Mutating a nanobody against a methyltransferase-related protein

An arginine stood out on the target, a methylated-DNA-protein-cysteine methyltransferase related protein from Desulfobulbales. The starting nanobody met it with a salt bridge, an aromatic ring and backbone hydrogen bonds, all from CDR1. Every structure and binding outcome here was computed, and none was measured.

The target sequence: MTSFTSQAITLIRAIPAGTVTTYGAISTAAGNHRGARQIARLLAGSSEALRLPWHRVVNKDGIIPPRLSMGHIEQRRLLTAEGVEVSADGRIDLSRFFWLPGDPSRPSAT

The starting nanobody: EVQLVESGGGVVQPGGSLRLSCAASGFTISDYVTYWYRQAAGIERELIASIGPNGGTNYVKSVKGRFTISRDNSENTMYLQMNSLRAEDTGLYYCAKLKPGVTIGSDGLILGLGYWGQGTLVTVSS

A model of the two together, with the target as the first chain:
């Protein structure tokens, strides 16, 4: 297990119930700002085995994209059970529910 | 109109305690993740704690175990209880919430997308 992967797992486990974060925010906090696809692969491949709260990780716009696996339906169900409001088109208001992971002492670059 | 007003700052000896308040208006504080940040002279603002709608909290390592974030929903106010204060805790303390419609990317601007208070000064002497 790489240092990046280990840090990402720790950060993902720390996401409080009733909040969400983004793939990019996790990857940046884990030390690789270009690592959002690696986070998505980790969650797709290891969430069941590692019992990760994968449902709390969404894309940068706060959207749960439709998936052929229908995982977006389960993600909506899990988030709604925690009090996260999800619109009919799968959008979550990040201003309400975004949790900033890790020790983000670094300011935004943009 | 969204406003955040911090108070409770002051001068305290090392090892002392302070309780900061963040009075919110223009939104219901319990509907949002809200944040405490601090800024030492000549340094960028740093996140120190957050609290989410169902009360879930997060702390950075440098304050974990010493600071406690909480909220009184009937007063629409967030608090930061600061114990065991150190000289390096000296700074201007801000509360914040994100603006509606934000996008949070992998290397994107996060802090420029927020509403901020004016800050309350905490000075830990010697």
């Amino acid at each position: 297990m790489t240092s990046f992967t280990s840090q990402a797992i720790t950060l993902i486990r720390a996401i409080p119930a009733g909040t969400v974060t983004t793939y990019g925010a996790i990857s940046t906090a884990a030390g690789n700002h270009r690592g959002a696809r690696q986070i998505a692969r980790l969650l797709a491949g290891s969430s069941e085995a590692l019992r990760l709260p994968w449902h709390r990780v969404v894309n940068k716009d706060g959207i749960i994209p439709p998936r052929l696996s229908m995982g977006h339906i389960e993600q909506r169900r899990l988030l709604t059970a925690e009090g996260v409001e999800v619109s009919a088109d799968g959008r979550i208001d990040l201003s309400r529910f975004f949790w900033l992971p890790g020790d983000p002492s670094r300011p935004s670059a943009t | 109109e969204v406003q955040l007003v911090e108070s409770g700052g002051g001068v305290v000896q090392p090892g002392g305690s302070l309780r900061l308040s963040c009075a919110a208006s223009g939104f219901t504080i319990s509907d949002y993740v809200t944040y405490w940040y601090r800024q030492a002279a000549g340094i960028e603002r740093e996140l120190i704690a957050s609290i989410g709608p169902n009360g879930g909290t997060n702390y950075v390592k440098s304050v974990k175990g010493r600071f406690t974030i909480s909220r009184d929903n009937s007063e629409n106010t967030m608090y930061l209880q600061m114990n065991s204060l150190r000289a390096e805790d000296t700074g201007l303390y801000y509360c914040a919430k994100l603006k509606p419609g934000v996008t949070i990317g992998s290397d994107g601007l996060i802090l420029g997308l927020g509403y901020w208070g004016q800050g309350t000064l905490v000075t830990v002497s010697s």

That arginine was Arg96, with residues numbered sequentially along each chain rather than by an antibody scheme. The binder's CDR2 touched neighbouring target Phe97, while CDR3 reached target Leu94, Ser95, Phe98 and His33. In each trial, a script mutated the running best nanobody.

Trial 1 changed Gly52 to Pro in CDR2 and Asp107 to Glu in CDR3. The glycine had grazed target Thr19, and the aspartate had rested on target His33. The pair was predicted to improve binding and became the running best. Pro52 settled against Thr19, perhaps filling space that glycine left empty, while Glu107 had no lasting contact. The pose shifted, bringing binder Gly105 and Ser106 to target Ala25 and His33 but costing contacts that included the Arg96 salt bridge.

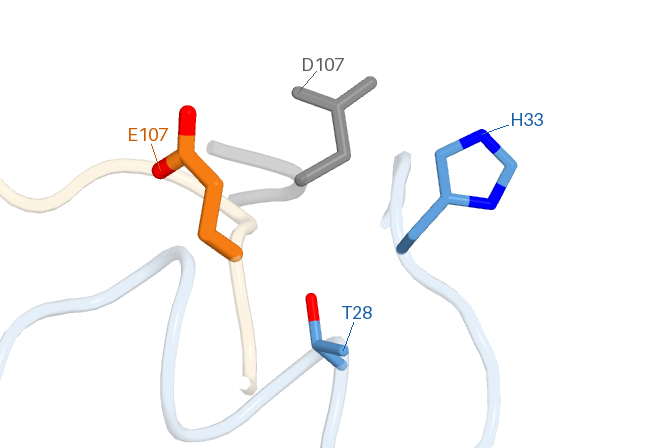
Asp107 to Glu, with the old side chain gray, the new one orange, and target Thr28 and His33 blue. Here and below, any dashes link polar atoms that lie close in one sampled model; the text follows the consensus of the predictions, so the two can differ.

Trial 2 combined Lys97 to Asn, Val102 to Ile and Leu109 to Glu in CDR3. The lysine had brushed target Ser95, the valine had lain against target Leu94, and the leucine had no regular partner. The variant ranked far worse. It could not be placed reliably, so no contacts explained the loss.

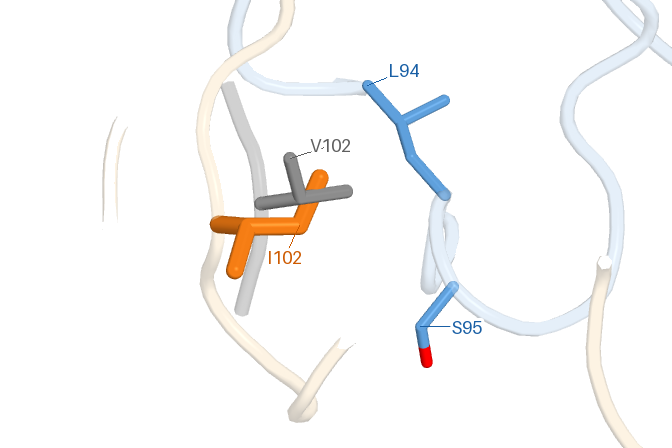
Val102 to Ile, beside target Leu94 and Ser95.

Trial 3 changed Val33 to Trp, Asn58 to Leu and Pro100 to Ser. The valine, in CDR1, had touched target Phe97 and shared a backbone hydrogen bond with Arg96; the others had skimmed target Trp99 and Ser95, respectively. A large predicted loss followed, with no dependable pose. Tryptophan may have been too bulky where the backbones met.

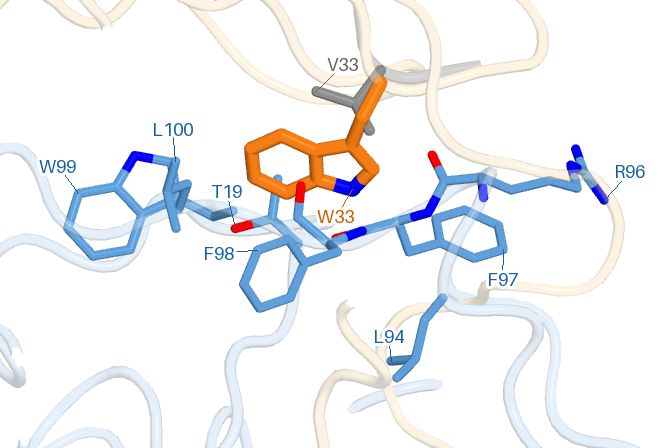
Val33 to Trp, overlaid on the earlier pose near target Thr19, Arg96 and Phe97.

In trial 4, CDR3 took Lys99 to Leu and Ser106 to Asn. The lysine had scarcely reached target Ser95, whereas the serine had nestled against target His33 and hydrogen-bonded to its backbone and to Thr28. The calculation strongly disfavored the pair and left the pose uncertain. Possibly the longer amide could not reproduce serine's close fit.

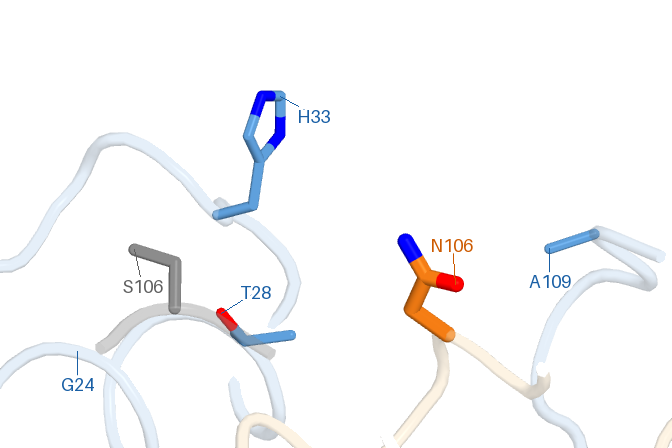
Ser106 to Asn, overlaid on the earlier pose near target Gly24, Thr28 and His33.

Trial 5 paired Val33 to Trp, at the contact with target Arg96 and Phe97, with Gly56 to Met, at a CDR2 position without a stable partner. It came out far behind in the prediction, with no trustworthy pose. Suspicion fell on the tryptophan again, though it had not been tested alone.

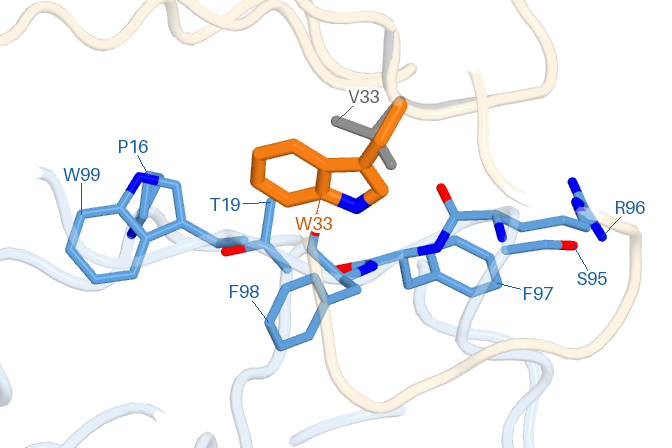
Val33 to Trp, overlaid on the earlier pose near target Pro16, Arg96 and Trp99.

Trial 6 changed only Val33 to Leu, beside the same target Arg96 and Phe97. This was predicted to impair binding. Leucine kept the backbone bond but leaned on target Thr19 and Trp99 instead of Phe97, suggesting that a longer side chain fitted awkwardly here.

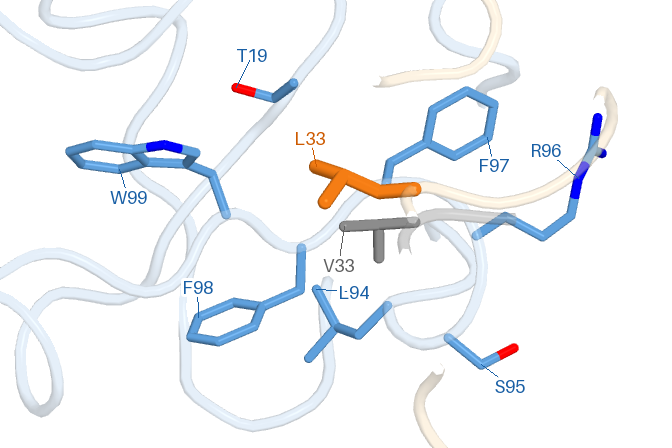
Val33 to Leu, among target Thr19, Arg96, Phe97 and Trp99.

Trial 7 brought Tyr32 to Phe, Lys99 to Thr and Leu109 to Phe. The tyrosine had covered target Ser95 and Arg96, the lysine had grazed Ser95, and the leucine had no consistent contact. The design ranked worse. Positions 32 and 99 kept their contacts and Phe109 reached target Leu100, but the pose moved and binder Gly105 lost its backbone bond to target Ala25. That may have outweighed the added packing.

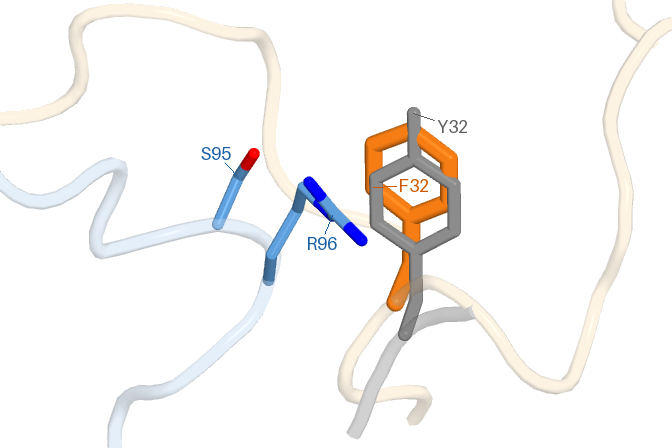
Tyr32 to Phe, beside target Ser95 and Arg96.

Trial 8 changed Asn58 to Pro, Gly105 to Pro and Ser106 to Ala. The asparagine had brushed target Trp99, while the glycine and serine had hydrogen-bonded along target Ala25, Thr28 and His33. The predicted loss was large, and the pose unresolved. Proline lacks a backbone amide hydrogen and alanine lacks a hydroxyl, so these bonds may have suffered.

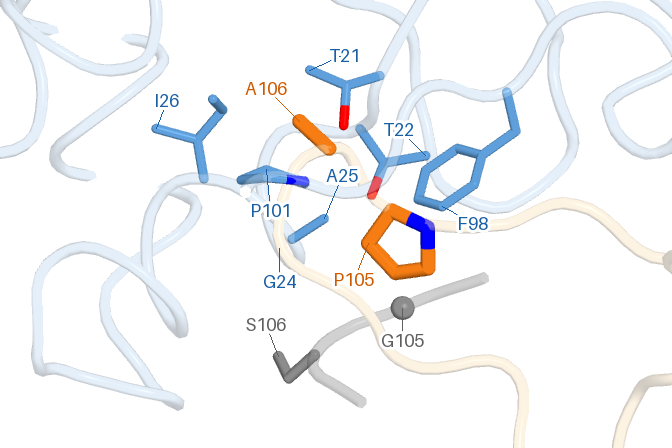
Gly105 to Pro and Ser106 to Ala, overlaid on the earlier pose near target Gly24 and Ala25.

Trial 9 joined Tyr32 to Lys with Ile104 to Leu. The tyrosine had lain over target Ser95 and Arg96. The isoleucine, in CDR3, had sat against target Leu94 and Phe98, its backbone bonded to Thr22 and Lys60. The variant ranked far worse and found no convincing placement. A positive charge beside Arg96 or altered branching at 104 could have been responsible.

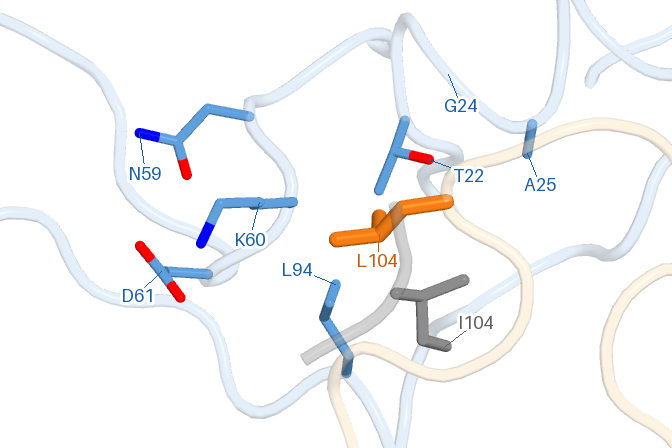
Ile104 to Leu, overlaid on the earlier pose near target Thr22, Lys60 and Leu94.

Trial 10 made Gly56 to Ala, Leu98 to Pro and Gly108 to Ser. The leucine had pressed on target Ser95 and Phe98, position 108 had skimmed target Thr28 and Leu100, and position 56 had no firm contact. The set was heavily disfavored by the calculation, without a reliable pose. Proline may have distorted the base of CDR3.

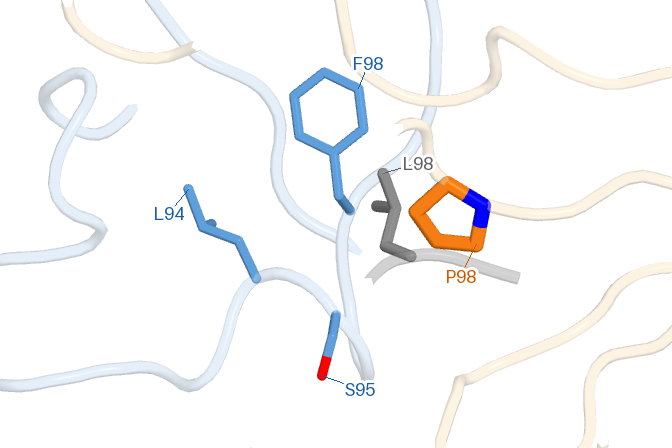
Leu98 to Pro, beside target Leu94, Ser95 and Phe98.

Trial 11 changed Tyr32 to Leu, over target Ser95 and Arg96, and Ile104 to Asp, against target Leu94 and Phe98. It fell far behind in the prediction, its pose in doubt. Burying a carboxylate against nonpolar side chains is usually costly, though losing the tyrosine ring may also have mattered.

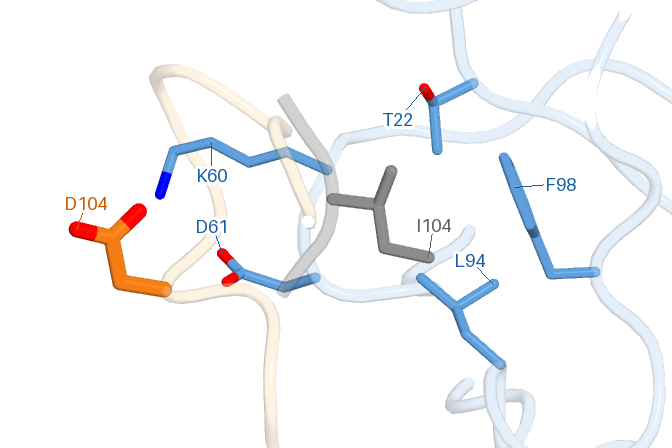
Ile104 to Asp, overlaid on the earlier pose near target Lys60, Leu94 and Phe98.

Trial 12 was a single CDR1 mutation, Asp31 to Tyr. The aspartate had by then held target Arg96 only through a backbone hydrogen bond. The result was a predicted gain, and it was carried forward. Tyrosine kept that bond, added another and lay against the arginine, which binder Pro53 now touched too. Aromatic rings pair well with arginine's flat, charged end, which probably served better than an acid no longer forming its salt bridge.

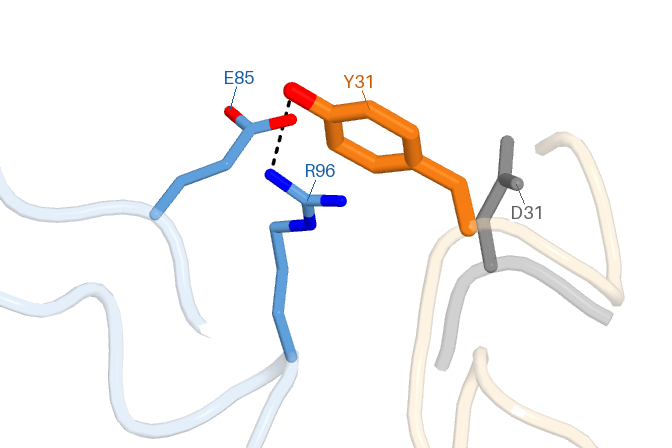
Asp31 to Tyr, beside target Glu85 and Arg96.

Trial 13 combined Asn54 to Asp with Ser106 to Arg. The asparagine, in CDR2, had bonded to the backbone of target Ala17, and the serine to target Thr28 and His33. Binding was predicted to be greatly impaired, and no clear pose emerged. Aspartate's side chain cannot donate a hydrogen bond as asparagine's does, and arginine may have overfilled the serine's place.

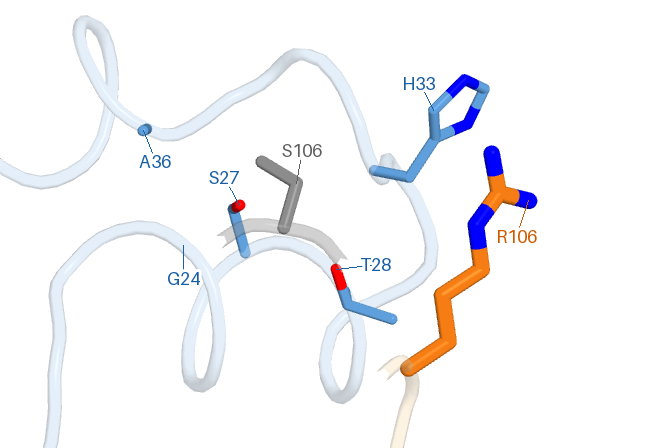
Ser106 to Arg, overlaid on the earlier pose near target Gly24, Thr28 and His33.

Trial 14 changed Leu98 to Val, Thr103 to Ser and Ser106 to Asp. Their target partners had been Ser95 and Phe98, Lys60 and Asp61, and Thr28 and His33, respectively. The design ranked far worse. In a shifted pose, Ser103 hydrogen-bonded to both its partners, but Val98 lost target Phe98 and Asp106 merely grazed Thr28. The added polar bonds apparently could not make up for those losses.

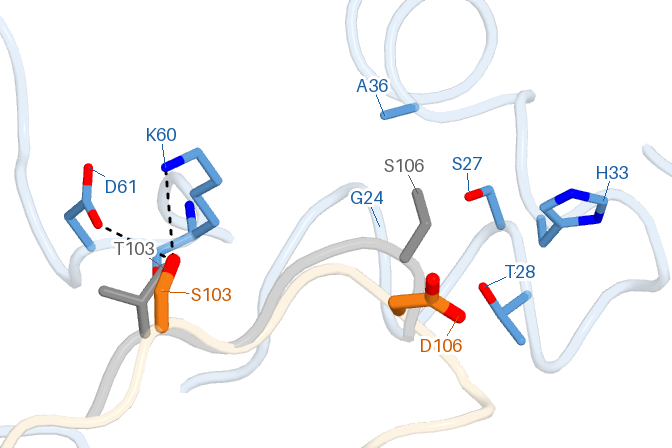
Ser106 to Asp and Thr103 to Ser, with target Thr28, His33, Lys60 and Asp61.

Trial 15 tested Thr103 to Trp alone. The threonine had leaned on target Lys60 and hydrogen-bonded to Asp61. This brought a large predicted loss and no credible pose. The big ring probably could not fit where a small hydroxyl-bearing side chain had met the acid.

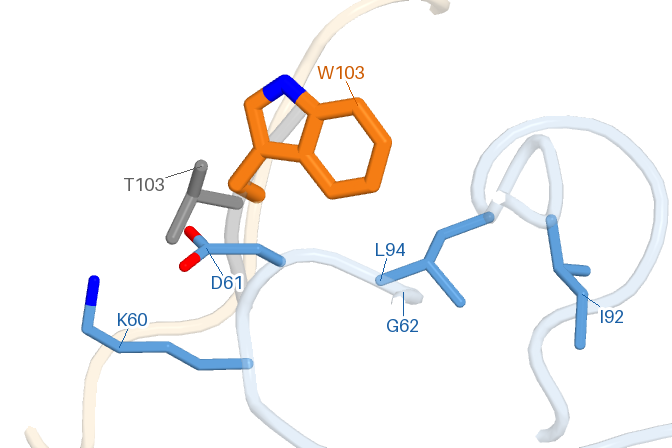
Thr103 to Trp, near target Lys60, Asp61 and Leu94.

Trial 16 changed Val102 to Thr, where the valine had rested on target Leu94. It came out behind in the prediction. Threonine only brushed target Leu94 and Lys60, and as the pose moved, binder Tyr35 and Leu98 lost hold of target Phe98. Since valine and threonine are similar in shape, the added polarity was the likely cause.

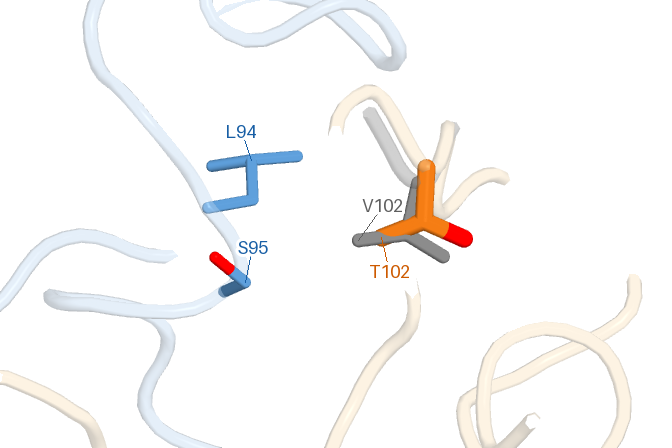
Val102 to Thr, beside target Leu94 and Ser95.

Trial 17 made Leu98 to Ile and Ile104 to Phe. Both old residues had touched target Phe98, the first also Ser95 and the second Leu94. The calculation strongly disfavored the variant and could not settle its position. Both replacements were nonpolar, which suggested that shape mattered here as well as hydrophobicity.

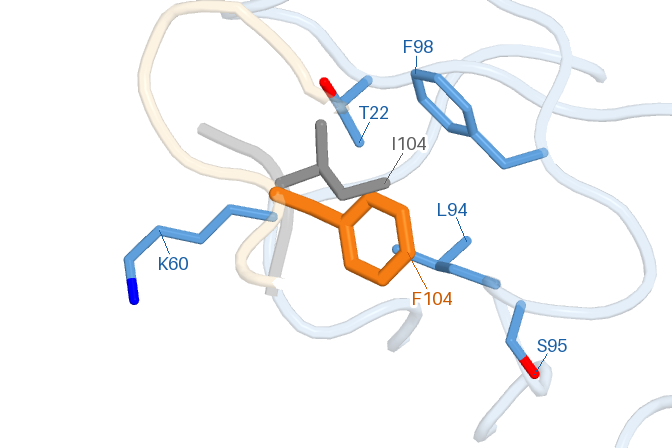
Ile104 to Phe, among target Thr22, Lys60, Leu94 and Phe98.

Trial 18 combined Asn58 to Val, Ile104 to Glu and Ile110 to Phe. The asparagine had lain against target Pro16 and Trp99, position 104 against target Leu94 and Phe98, and position 110 just within reach of Phe98. The variant ranked far worse, with no secure pose. Charge at a nonpolar contact was again a plausible cause, though not an isolated one.

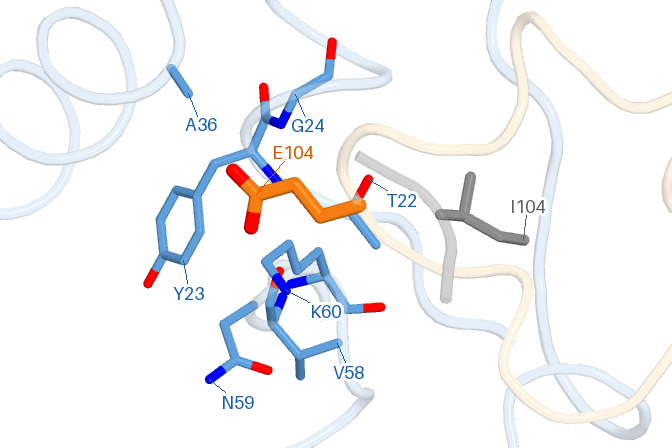
Ile104 to Glu, overlaid on the earlier pose near target Thr22, Tyr23 and Lys60.

Trial 19 changed Tyr31 to Phe, Val33 to Ala and Gly114 to Phe. The tyrosine and valine had both touched and hydrogen-bonded to target Arg96, while the glycine, in CDR3, had no steady partner. The set was favored by the calculation and kept. Phe31 and Ala33 retained only their backbone bonds to Arg96, and Phe114 made no lasting contact. The pose shifted, moving binder Leu47 from target Leu100 to Pro104, and binder Asn54 from target Ala17 to Gly18. Alanine may have allowed an easier fit, but the contacts did not clearly explain the gain.

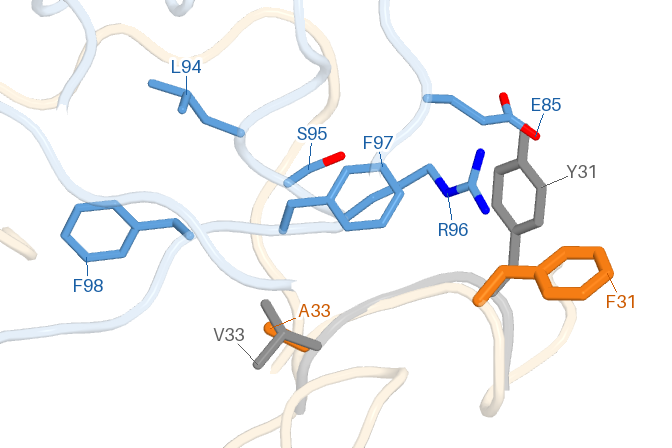
Val33 to Ala and Tyr31 to Phe, with target Glu85, Arg96 and Phe97.

That design was the overall best and ranked far better than the start. It carried Asp31 to Phe, Val33 to Ala, Gly52 to Pro, Asp107 to Glu and Gly114 to Phe, and its interface was predicted with confidence.

The final nanobody: EVQLVESGGGVVQPGGSLRLSCAASGFTISFYATYWYRQAAGIERELIASIPPNGGTNYVKSVKGRFTISRDNSENTMYLQMNSLRAEDTGLYYCAKLKPGVTIGSEGLILGLFYWGQGTLVTVSS

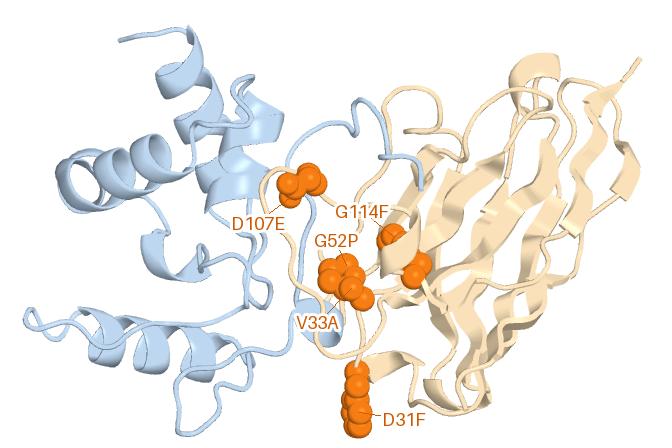
The final complex, with the target pale blue, the binder pale orange and side chains that differ from the start as orange spheres.

The predictions favored a binder that held target Arg96 through the backbone of positions 31 and 33, with an aromatic residue at 31, tyrosine retained at 32 and a small side chain at 33. In CDR2, proline at 52 lay against target Thr19, although its benefit was never isolated.

In CDR3, they favored nonpolar Leu98, Val102 and Ile104 near target Leu94, Ser95 and Phe98, together with small hydroxyl-bearing residues: Thr103 for target Lys60 and Asp61, and Ser106 for target Thr28 and His33. Single mutations argued against leucine at 33, polar threonine at 102 and bulky tryptophan at 103. Combined mutations argued, less directly, against replacing Ile104 or Ser106 and against putting proline at 98 or 105.